Side-chain replacements in an antibody Fv against a bacterial tautomerase

The target is a bacterial tautomerase cis-CaaD-like domain-containing protein.

Target sequence: MPLYRCTTPVGTLDDTGRQRIAETITAIHCDLTGAPPTFVHVQFFDGPEPTLHGGIRAGRDATLTDRLIERCVREVGAIAGVEFSMRTTATNASSIFEGGRVFPEPGEEAAWLDAR

Starting Fv, numbered sequentially along each chain: VH: DVQLQESGPSLVKPSQTLSLTCSVTGDSISIEFWSWIRKFPGNRLEYMGYVDDERTTAYNPSLKSRISITRDTSKNQYYLDLNSVTTEDTATYYCANISGNYWGQGTLVTVSA VL: DIVLTQSPATLSVTPGNSVSLSCRASQSVGIFLHWYQQKSHESPRLLIKAASTRASGIPSRFSGSGSGTDFTLSINSVETEDFGMYFCQQIGTDNPTFGGGTKLEIK

The predicted pose of the binder on its target:
Amino acid sequence: MPLYRCTTPVGTLDDTGRQRIAETITAIHCDLTGAPPTFVHVQFFDGPEPTLHGGIRAGRDATLTDRLIERCVREVGAIAGVEFSMRTTATNASSIFEGGRVFPEPGEEAAWLDAR
Amino acid sequence: DVQLQESGPSLVKPSQTLSLTCSVTGDSISIEFWSWIRKFPGNRLEYMGYVDDERTTAYNPSLKSRISITRDTSKNQYYLDLNSVTTEDTATYYCANISGNYWGQGTLVTVSA
Amino acid sequence: DIVLTQSPATLSVTPGNSVSLSCRASQSVGIFLHWYQQKSHESPRLLIKAASTRASGIPSRFSGSGSGTDFTLSINSVETEDFGMYFCQQIGTDNPTFGGGTKLEIK
């Protein structure tokens, strides 16, 4: 299950902006990976800096990851009116995940959640 | 460059099972979700269902009791089985990826006594 | 199931004029709506994905707009090759249903 996290300063987004961002991230993920939109989840947080995080199983194609980051930063930034930094997290699981599969594998949930 | 091609019988008798194959050729490694769609006389399109490479399926509820979609990754094929057909199942059947950017040419299947 | 209602059922237009085709969903699908063109004896051709993004190779005279329940396909300066059937499809559920289609024909 691909999980995206969008963090913005308080007041940056309203409910309409959050909805548009969630749809945009989902559309980008599905366009690049071929996955159905129902596989993608987006969460929103308040924080001091605009950041995006994509919790996906990296395929062996680093080009896909670069395109994902480029499109998300550009298109989400346009909606929010801010410049985001973005990173992705991948697991060591070999993988059947090449385009929007559930993340993480069993037994790796703590690493994926960043040990909350 | 991906090519999808439907194959199977063009005529099926009522009460029999309609079985079709979609053969996938070309560079399809990035495609994991495989669907069947049909077009009835009168230009009505109906989504039938999909299978993914992990054999997870989702079917149109109106067909769920009669439909099976299966995947053979070693042959790079996937299949439609539609049980207990009637003349109302006469249609052009298409295979397509779920994103909708690759379609087969379509195959007309007539259900007739 | 989500029902998509396309209108008008038939649209007659002189080449060079612009048209808009409507697709309305029985409940919100967000932006997750595709538009297809299908000419006689051909497979459907993806025109617009996710409400407004043109598919690869689609001329700029095609554009899509809308979200939620109301969607529009616009064709600016219709060309003779544009005549045929147009379908919308929602992709926001595990049963991606199609609309009933709009036939675009020469006036």
């Amino acid at each position: 299950m691909p999980l995206y996290r969008c963090t913005t300063p308080v007041g940056t987004l309203d409910d309409t902006g959050r909805q548009r961002i969630a749809e945009t991230i989902t559309a980008i993920h599905c366009d690049l990976t071929g996955a159905p939109p129902t596989f993608v989840h987006v969460q929103f947080f308040d924080g001091p800096e605009p950041t995006l995080h994509g919790g996906i199983r990296a395929g062996r194609d680093a080009t896909l990851t670069d395109r994902l980051i480029e499109r998300c930063v550009r298109e989400v930034g346009a909606i929010a009116g801010v410049e985001f930094s973005m990173r992705t997290t991948a697991t060591n699981a070999s993988s059947i995940f090449e385009g929007g599969r559930v993340f993480p594998e069993p037994g790796e949930e703590a690493a994926w959640l960043d040990a909350r | 460059d991906v090519q999808l091609q439907e194959s199977g019988p063009s005529l099926v008798k009522p009460s029999q099972t309609l079985s079709l194959t979609c053969s996938v050729t070309g560079d399809s490694i990035s495609i994991e979700f495989w669907s069947w769609i049909r077009k009835f006389p009168g230009n009505r399109l109906e989504y039938m269902g999909y299978v993914d490479d992990e054999r997870t399926t989702a079917y149109n509820p109106s067909l769920k009791s009669r439909i099976s979609i299966t995947r053979d990754t070693s042959k790079n094929q996937y299949y439609l089985d539609l049980n207990s057909v009637t003349t109302e199942d006469t249609a052009t059947y298409y295979c397509a990826n779920i994103s909708g950017n690759y379609w087969g040419q379509g195959t007309l299947v007539t259900v007739s006594a | 199931d989500i029902v998509l209602t396309q209108s008008p059922a038939t649209l007659s237009v002189t080449p060079g004029n612009s048209v808009s085709l409507s697709c309305r969903a029985s409940q919100s699908v967000g932006i997750f709506l595709h538009w297809y063109q299908q000419k006689s004896h051909e497979s459907p051709r993806l025109l617009i994905k996710a409400a407004s993004t043109r598919a690869s190779g689609i001329p700029s005279r095609f554009s899509g707009s809308g979200s939620g329940t109301d969607f529009t396909l616009s064709i600016n300066s219709v060309e003779t090759e544009d005549f045929g059937m147009y379908f919308c499809q929602q992709i926001g559920t595990d049963n991606p249903t199609f609309g009933g289609g709009t036939k675009l024909e020469i006036k």

All structures and binding effects described here are model predictions, not experimental findings.

1. Heavy-chain Ile98, in CDR-H3, rests against target Pro36. Is valine in place of Ile98 bad news for binding? No, it is predicted to be good news, and this variant becomes the template, the design on which further replacements are made. Valine still meets Pro36, while heavy-chain Phe33 gains contact with target Gly34 and heavy-chain Tyr50 with target Pro36. The shorter side chain may let its neighbours settle closer to this target loop.

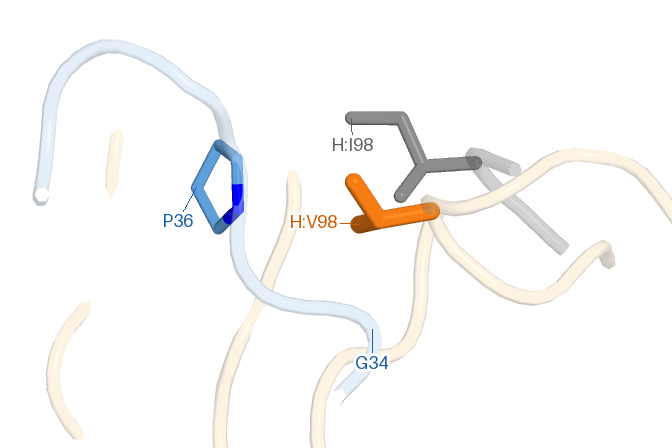
Valine (orange) in place of heavy-chain Ile98 (gray), with target Gly34 and Pro36 (blue). Each close-up shows one of several predicted models, with close polar atoms joined by dashes; the text goes by what most predictions agree on, which may be fewer bonds.

2. Heavy-chain Ile31, in CDR-H1, has no lasting contact with the target. How does tyrosine in place of Ile31 change binding? It leaves predicted binding about as it is, and the template stays. The tyrosine grazes target Thr33 and Arg60, and heavy-chain Asp53 forms a salt bridge with target Arg57, but these additions bring no clear benefit.

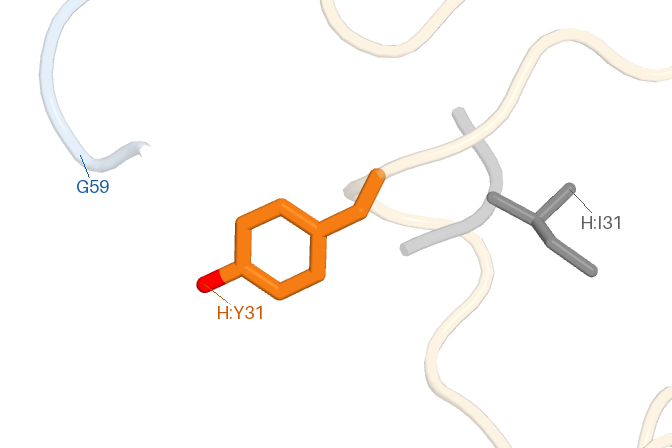
Tyrosine in place of heavy-chain Ile31 near target Gly59, with the old binder laid onto the new pose.

3. In the heavy chain, Ser30 brushes target Thr33, Phe33 covers target Gly34, Ala35, Pro36 and Phe39, and Ser99 grazes target Cys30 and Gly34. With proline in place of Ser30, threonine in place of Phe33 and aspartate in place of Ser99, is the variant a poorer binder than the template? Yes, a far poorer one in the prediction.

Pro30 has no steady contact, Thr33 of the heavy chain keeps Pro36 and hydrogen-bonds to the Gly34 backbone, and Asp99 lies near target Asp31. The Asp53 bridge to target Arg57 appears, while heavy-chain Glu32 loses its bridge to target Arg60. Lost aromatic packing and charge repulsion are both plausible causes, which this step cannot separate.

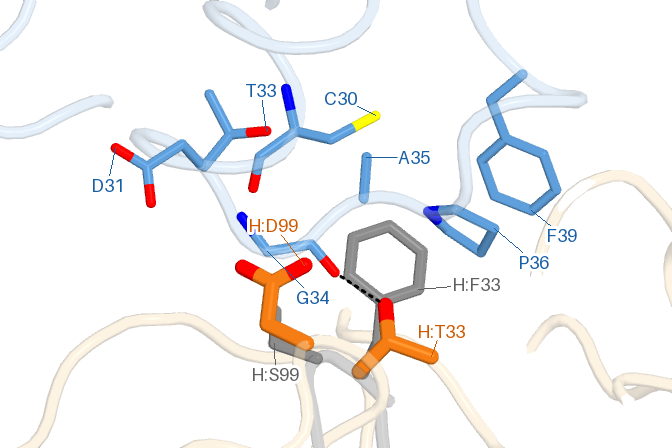
Threonine in place of heavy-chain Phe33 and aspartate in place of heavy-chain Ser99, with target Asp31, Gly34, Pro36 and Phe39.

4. Heavy-chain Ser99 only skims target Cys30 and Gly34. Is glycine in place of Ser99 bad news? Yes, predicted binding weakens, so serine stays. Glycine makes no lasting contact. Serine's light touch may matter, or glycine may leave CDR-H3 too flexible.

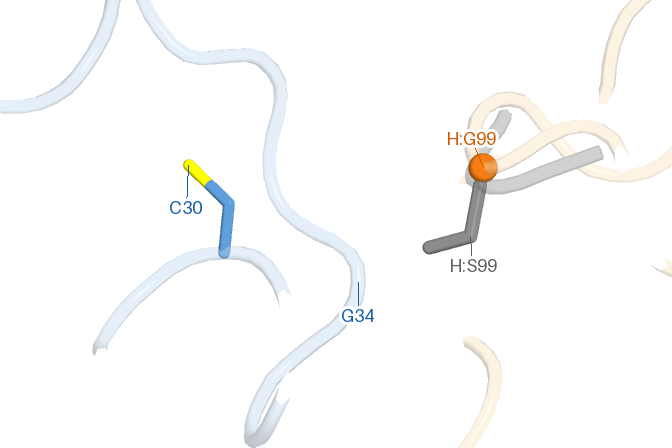
Glycine in place of heavy-chain Ser99, with target Cys30 and Gly34.

5. Heavy-chain Phe33 spans target Gly34, Ala35, Pro36 and Phe39. What does asparagine in place of Phe33 do to binding? It erodes predicted binding and is dropped. Asparagine reaches only Pro36, and the salt bridges switch as in step 3. A small polar amide probably cannot cover this nonpolar patch as a ring does.

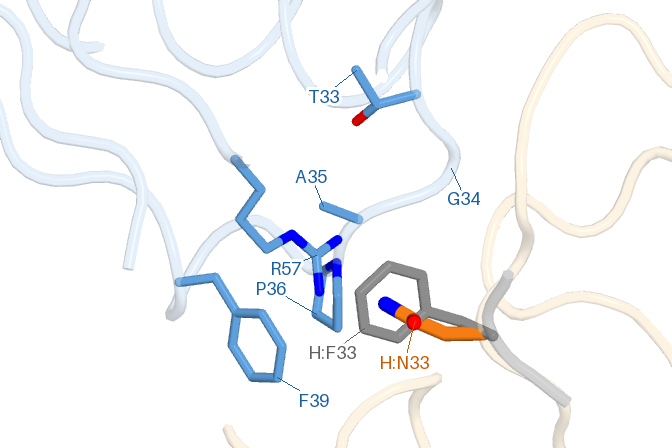
Asparagine in place of heavy-chain Phe33, with target Gly34, Ala35, Pro36 and Phe39.

6. Light-chain Asp94, in CDR-L3, hydrogen-bonds to target Thr38. Does leucine in place of Asp94 make a poorer binder than the template? Yes, it is computed to be poorer. Leucine lies against Thr38 but cannot bond to its hydroxyl, which suggests that a polar partner is worth more here than nonpolar contact.

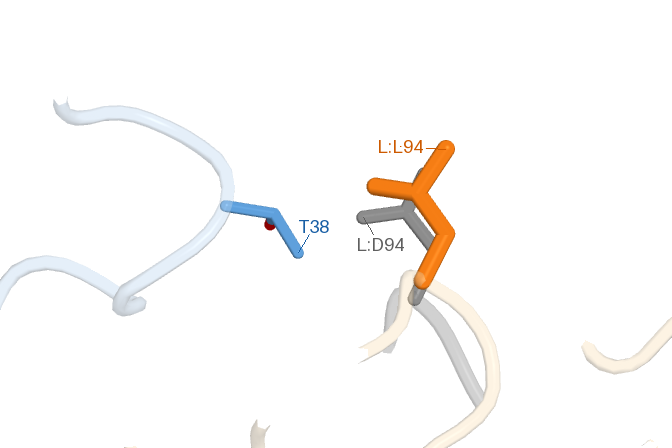
Leucine in place of light-chain Asp94, with target Thr38.

7. Heavy-chain Ser30 brushes target Thr33, heavy-chain Ile31 has no steady partner, and light-chain Ile91 leans on target Pro37. Is it bad news to combine threonine in place of Ser30, tyrosine in place of Ile31 and valine in place of Ile91? No, predicted binding improves, and all three enter the template.

The pose shifts: Tyr31 lies against target Gly59 and Arg60, Val91 keeps Pro37, and Thr30 makes no lasting contact. Heavy-chain Asp53 bridges to target Arg57, while heavy-chain Glu32 loses target Arg60 and light-chain Phe32 loses target Ala27. Since the tyrosine alone makes little difference in step 2, the gain seems to need at least one of the other replacements.

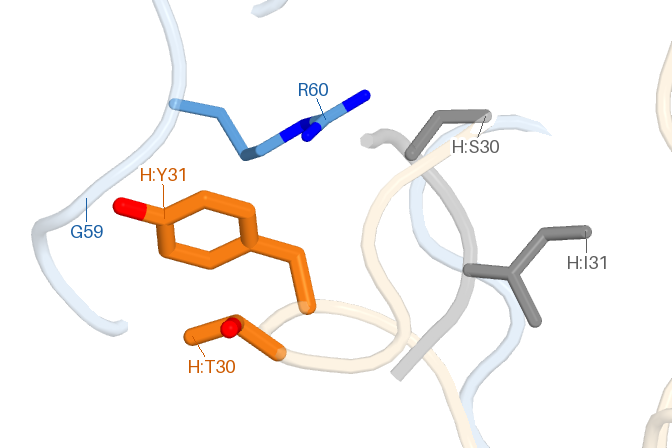
Tyrosine in place of heavy-chain Ile31 and threonine in place of heavy-chain Ser30 near target Gly59 and Arg60, with the old binder laid onto the new pose.

8. Heavy-chain Ser99 still grazes target Cys30 and Gly34. How does aspartate in place of Ser99, on its own, change binding? It erodes predicted binding severely. Aspartate presses on Gly34 but brings its negative charge close to that of target Asp31. Repulsion is the likely cost, and may account for part of the loss in step 3.

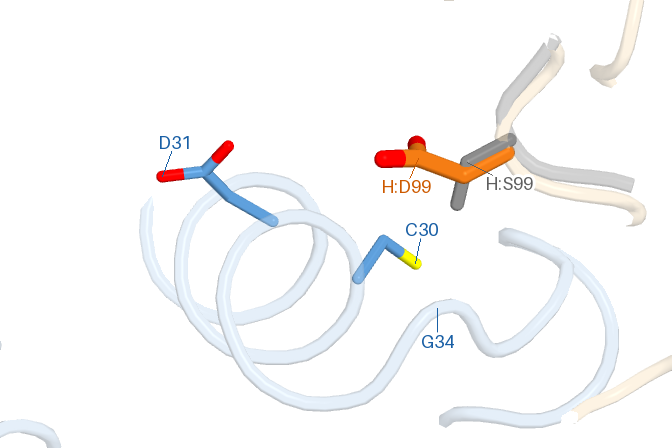
Aspartate in place of heavy-chain Ser99, with target Cys30, Asp31 and Gly34.

9. Heavy-chain Phe33 covers the patch around target Pro36, light-chain Phe32 meets target Glu23, Thr26 and Pro37, and light-chain Val91 also meets Pro37. Do tyrosine in place of Phe33, isoleucine in place of Phe32 and phenylalanine in place of Val91 make a poorer binder? Yes, one predicted to be far poorer. The variant has no reliable modelled position on the target, so contacts cannot explain the loss.

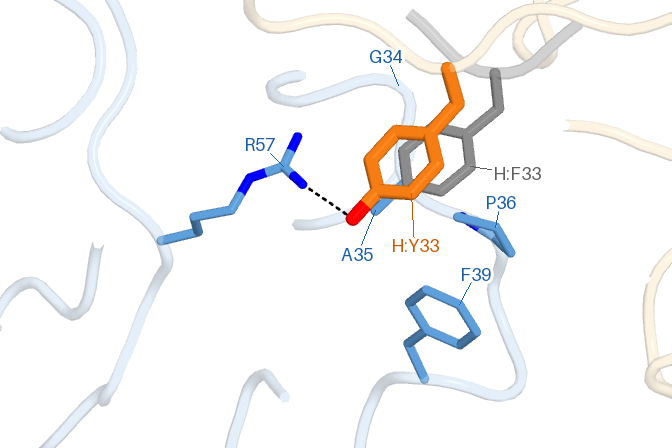
Tyrosine in place of heavy-chain Phe33, with target Gly34, Ala35, Pro36, Phe39 and Arg57.

10. Heavy-chain Phe33 sits on target Gly34, Ala35, Pro36 and Phe39. Is tyrosine in place of Phe33 bad news by itself? No, it is predicted to be neither good nor bad, and phenylalanine stays. Tyrosine preserves those contacts and adds a hydrogen bond to target Arg57. The ring appears to be what matters, which turns suspicion for step 9 toward the light-chain replacements.

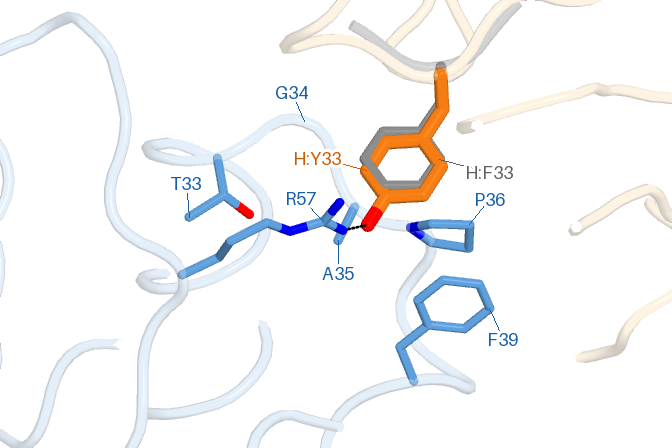
Tyrosine in place of heavy-chain Phe33, with target Thr33 through Pro36, Phe39 and Arg57.

11. Heavy-chain Arg55 forms a salt bridge with target Glu98, light-chain Ile31 touches target Glu23, and light-chain Val91 touches target Pro37. What happens with lysine in place of Arg55, lysine in place of Ile31 and tryptophan in place of Val91? Predicted binding erodes, and none is kept.

Lys55 loses hold of the target, Lys31 still meets Glu23, and Trp91 reaches target Pro36 as well as Pro37. Light-chain Phe32 regains target Ala27. The lost bridge may outweigh the added packing, though no single replacement can be blamed.

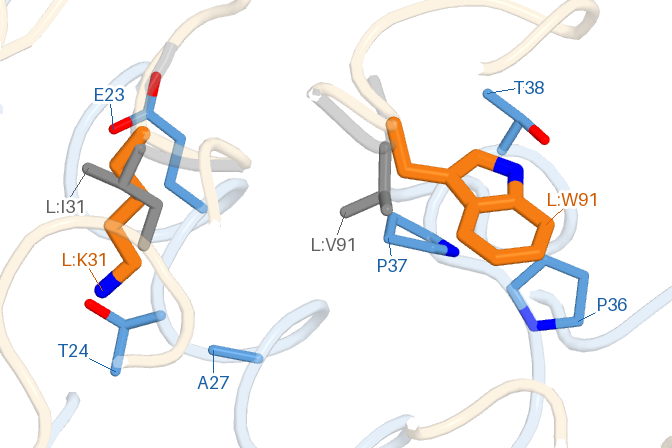
Tryptophan in place of light-chain Val91 and lysine in place of light-chain Ile31, with target Glu23, Ala27, Pro36 and Pro37.

12. Heavy-chain Glu32 lightly touches target Thr33 and Gly34. Does asparagine in place of Glu32 give a poorer binder than the template? No, it gives a better predicted binder, which becomes the template. Asparagine makes the same faint contacts, so these do not explain the gain. Shedding a charge that has lost its partner, target Arg60, may help.

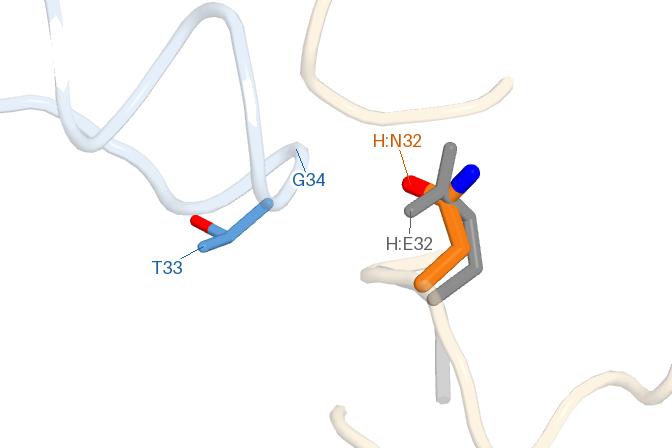
Asparagine in place of heavy-chain Glu32, with target Thr33 and Gly34.

13. Light-chain Phe32, in CDR-L1, lies against target Glu23, Thr26 and Pro37. Is leucine in place of Phe32 bad news? Yes, very bad news for predicted binding. Leucine keeps Thr26 and Pro37 but loses Glu23. Hydrophobicity alone seems insufficient, and the broad, flat ring probably fits this helical surface better.

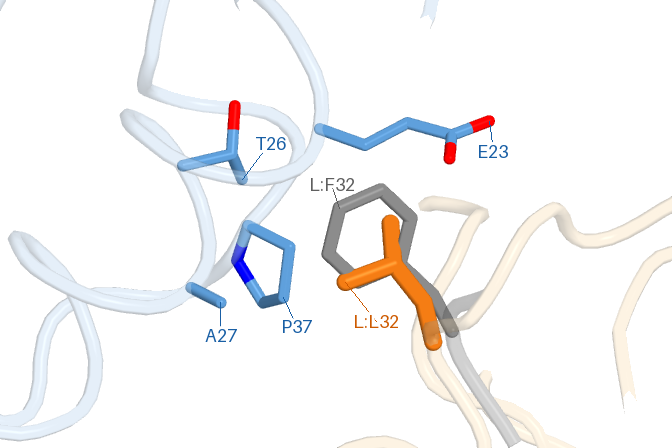
Leucine in place of light-chain Phe32, with target Glu23, Thr26, Ala27 and Pro37.

14. Heavy-chain Phe33 covers the target's Pro36 patch, heavy-chain Asp52 forms a salt bridge with target Arg57, and light-chain Phe32 spans target Glu23, Thr26 and Pro37. How do tyrosine in place of Phe33, glutamine in place of Asp52 and glycine in place of Phe32 change binding? They erode it sharply in the prediction, leaving no trustworthy pose to inspect. Tyrosine alone is tolerated in step 10, so the missing light-chain ring and the missing charge are likelier causes.

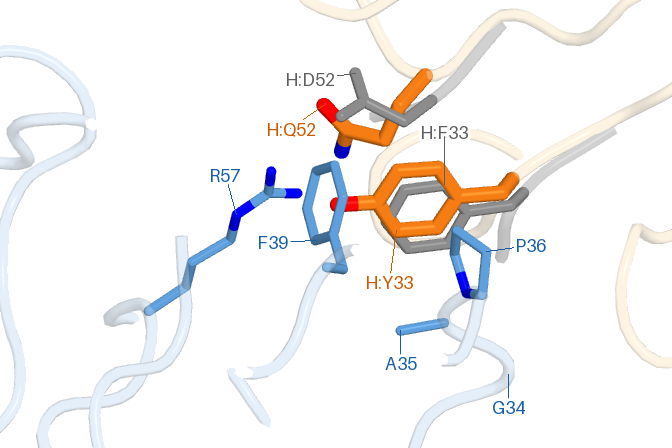
Tyrosine in place of heavy-chain Phe33 and glutamine in place of heavy-chain Asp52, laid onto the earlier pose, with target Pro36, Phe39 and Arg57.

15. Heavy-chain Val98 rests on target Pro36. Does leucine in place of Val98 make a poorer binder? Yes, the prediction is poorer, and valine stays. Leucine still touches Pro36, as isoleucine does at the start. That both trail valine suggests a space suited to a compact side chain.

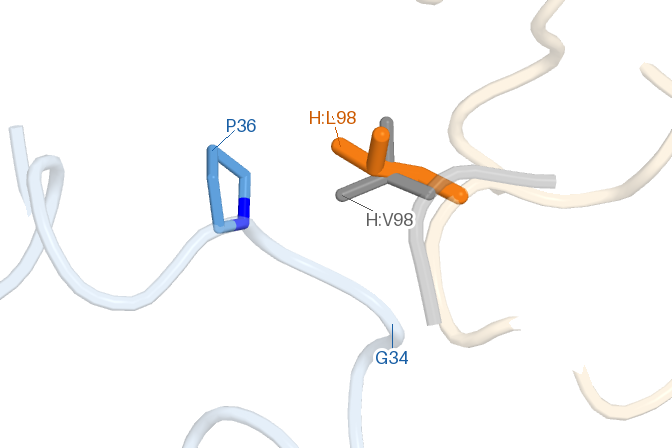
Leucine in place of heavy-chain Val98, with target Gly34 and Pro36.

16. Light-chain Ile31 leans on target Glu23. Is leucine in place of Ile31 bad news? Yes, computed binding weakens, and isoleucine stays. The Glu23 contact persists, so the contacts offer no explanation. Isoleucine's branching near the backbone may suit CDR-L1 better.

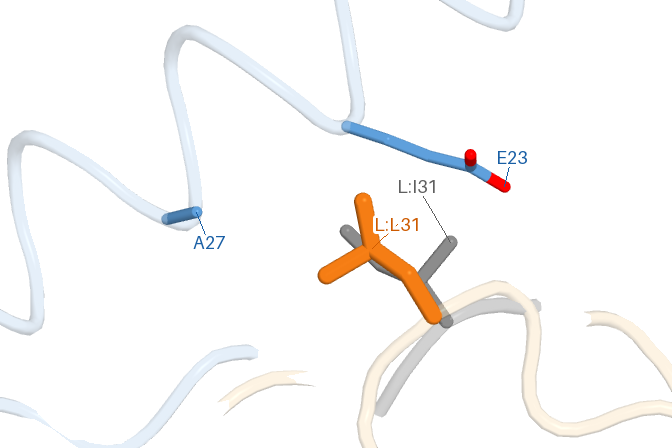
Leucine in place of light-chain Ile31, with target Glu23 and Ala27.

The best design is the template from step 12, with a confidently modelled interface and far better predicted binding than the start. It carries heavy-chain Thr30, Tyr31, Asn32 and Val98, and light-chain Val91.

Final sequence: VH: DVQLQESGPSLVKPSQTLSLTCSVTGDSITYNFWSWIRKFPGNRLEYMGYVDDERTTAYNPSLKSRISITRDTSKNQYYLDLNSVTTEDTATYYCANVSGNYWGQGTLVTVSA VL: DIVLTQSPATLSVTPGNSVSLSCRASQSVGIFLHWYQQKSHESPRLLIKAASTRASGIPSRFSGSGSGTDFTLSINSVETEDFGMYFCQQVGTDNPTFGGGTKLEIK

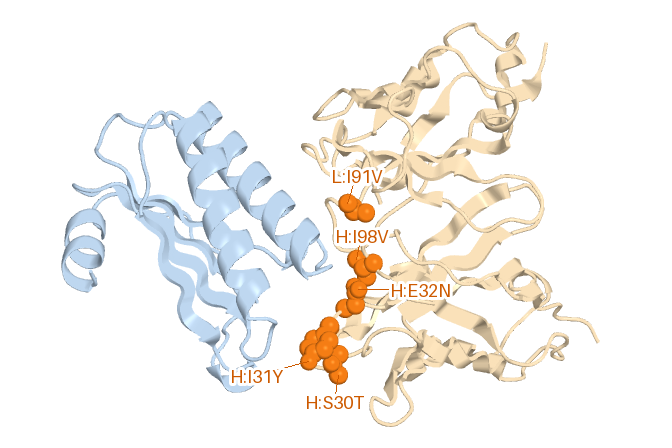
The final complex, with the target pale blue, the binder pale orange and the side chains that differ from the start as orange spheres.

What, then, does this target want? The predictions favor aromatic rings at heavy-chain position 33, where phenylalanine or tyrosine covers target Gly34 to Pro36 and Phe39, and at light-chain position 32, where phenylalanine meets target Glu23, Thr26 and Pro37. They favor compact heavy-chain Val98 beside heavy-chain Tyr50 on target Pro36, and light-chain Ile31 on target Glu23. Light-chain Val91 on target Pro37 and heavy-chain Tyr31 on target Arg60 are favored only as part of a combination.

Around this core, the predictions favor light-chain Asp94 bonding to target Thr38, and neutral polar residues at heavy-chain positions 32 and 99. The final model also pairs heavy-chain Asp52 and Asp53 with target Arg57, and light-chain Lys49 with target Asp31, though none of these is replaced alone. The things to avoid are losing either ring, enlarging heavy-chain Val98, and putting glycine or, above all, a negative charge at heavy-chain position 99, next to target Asp31.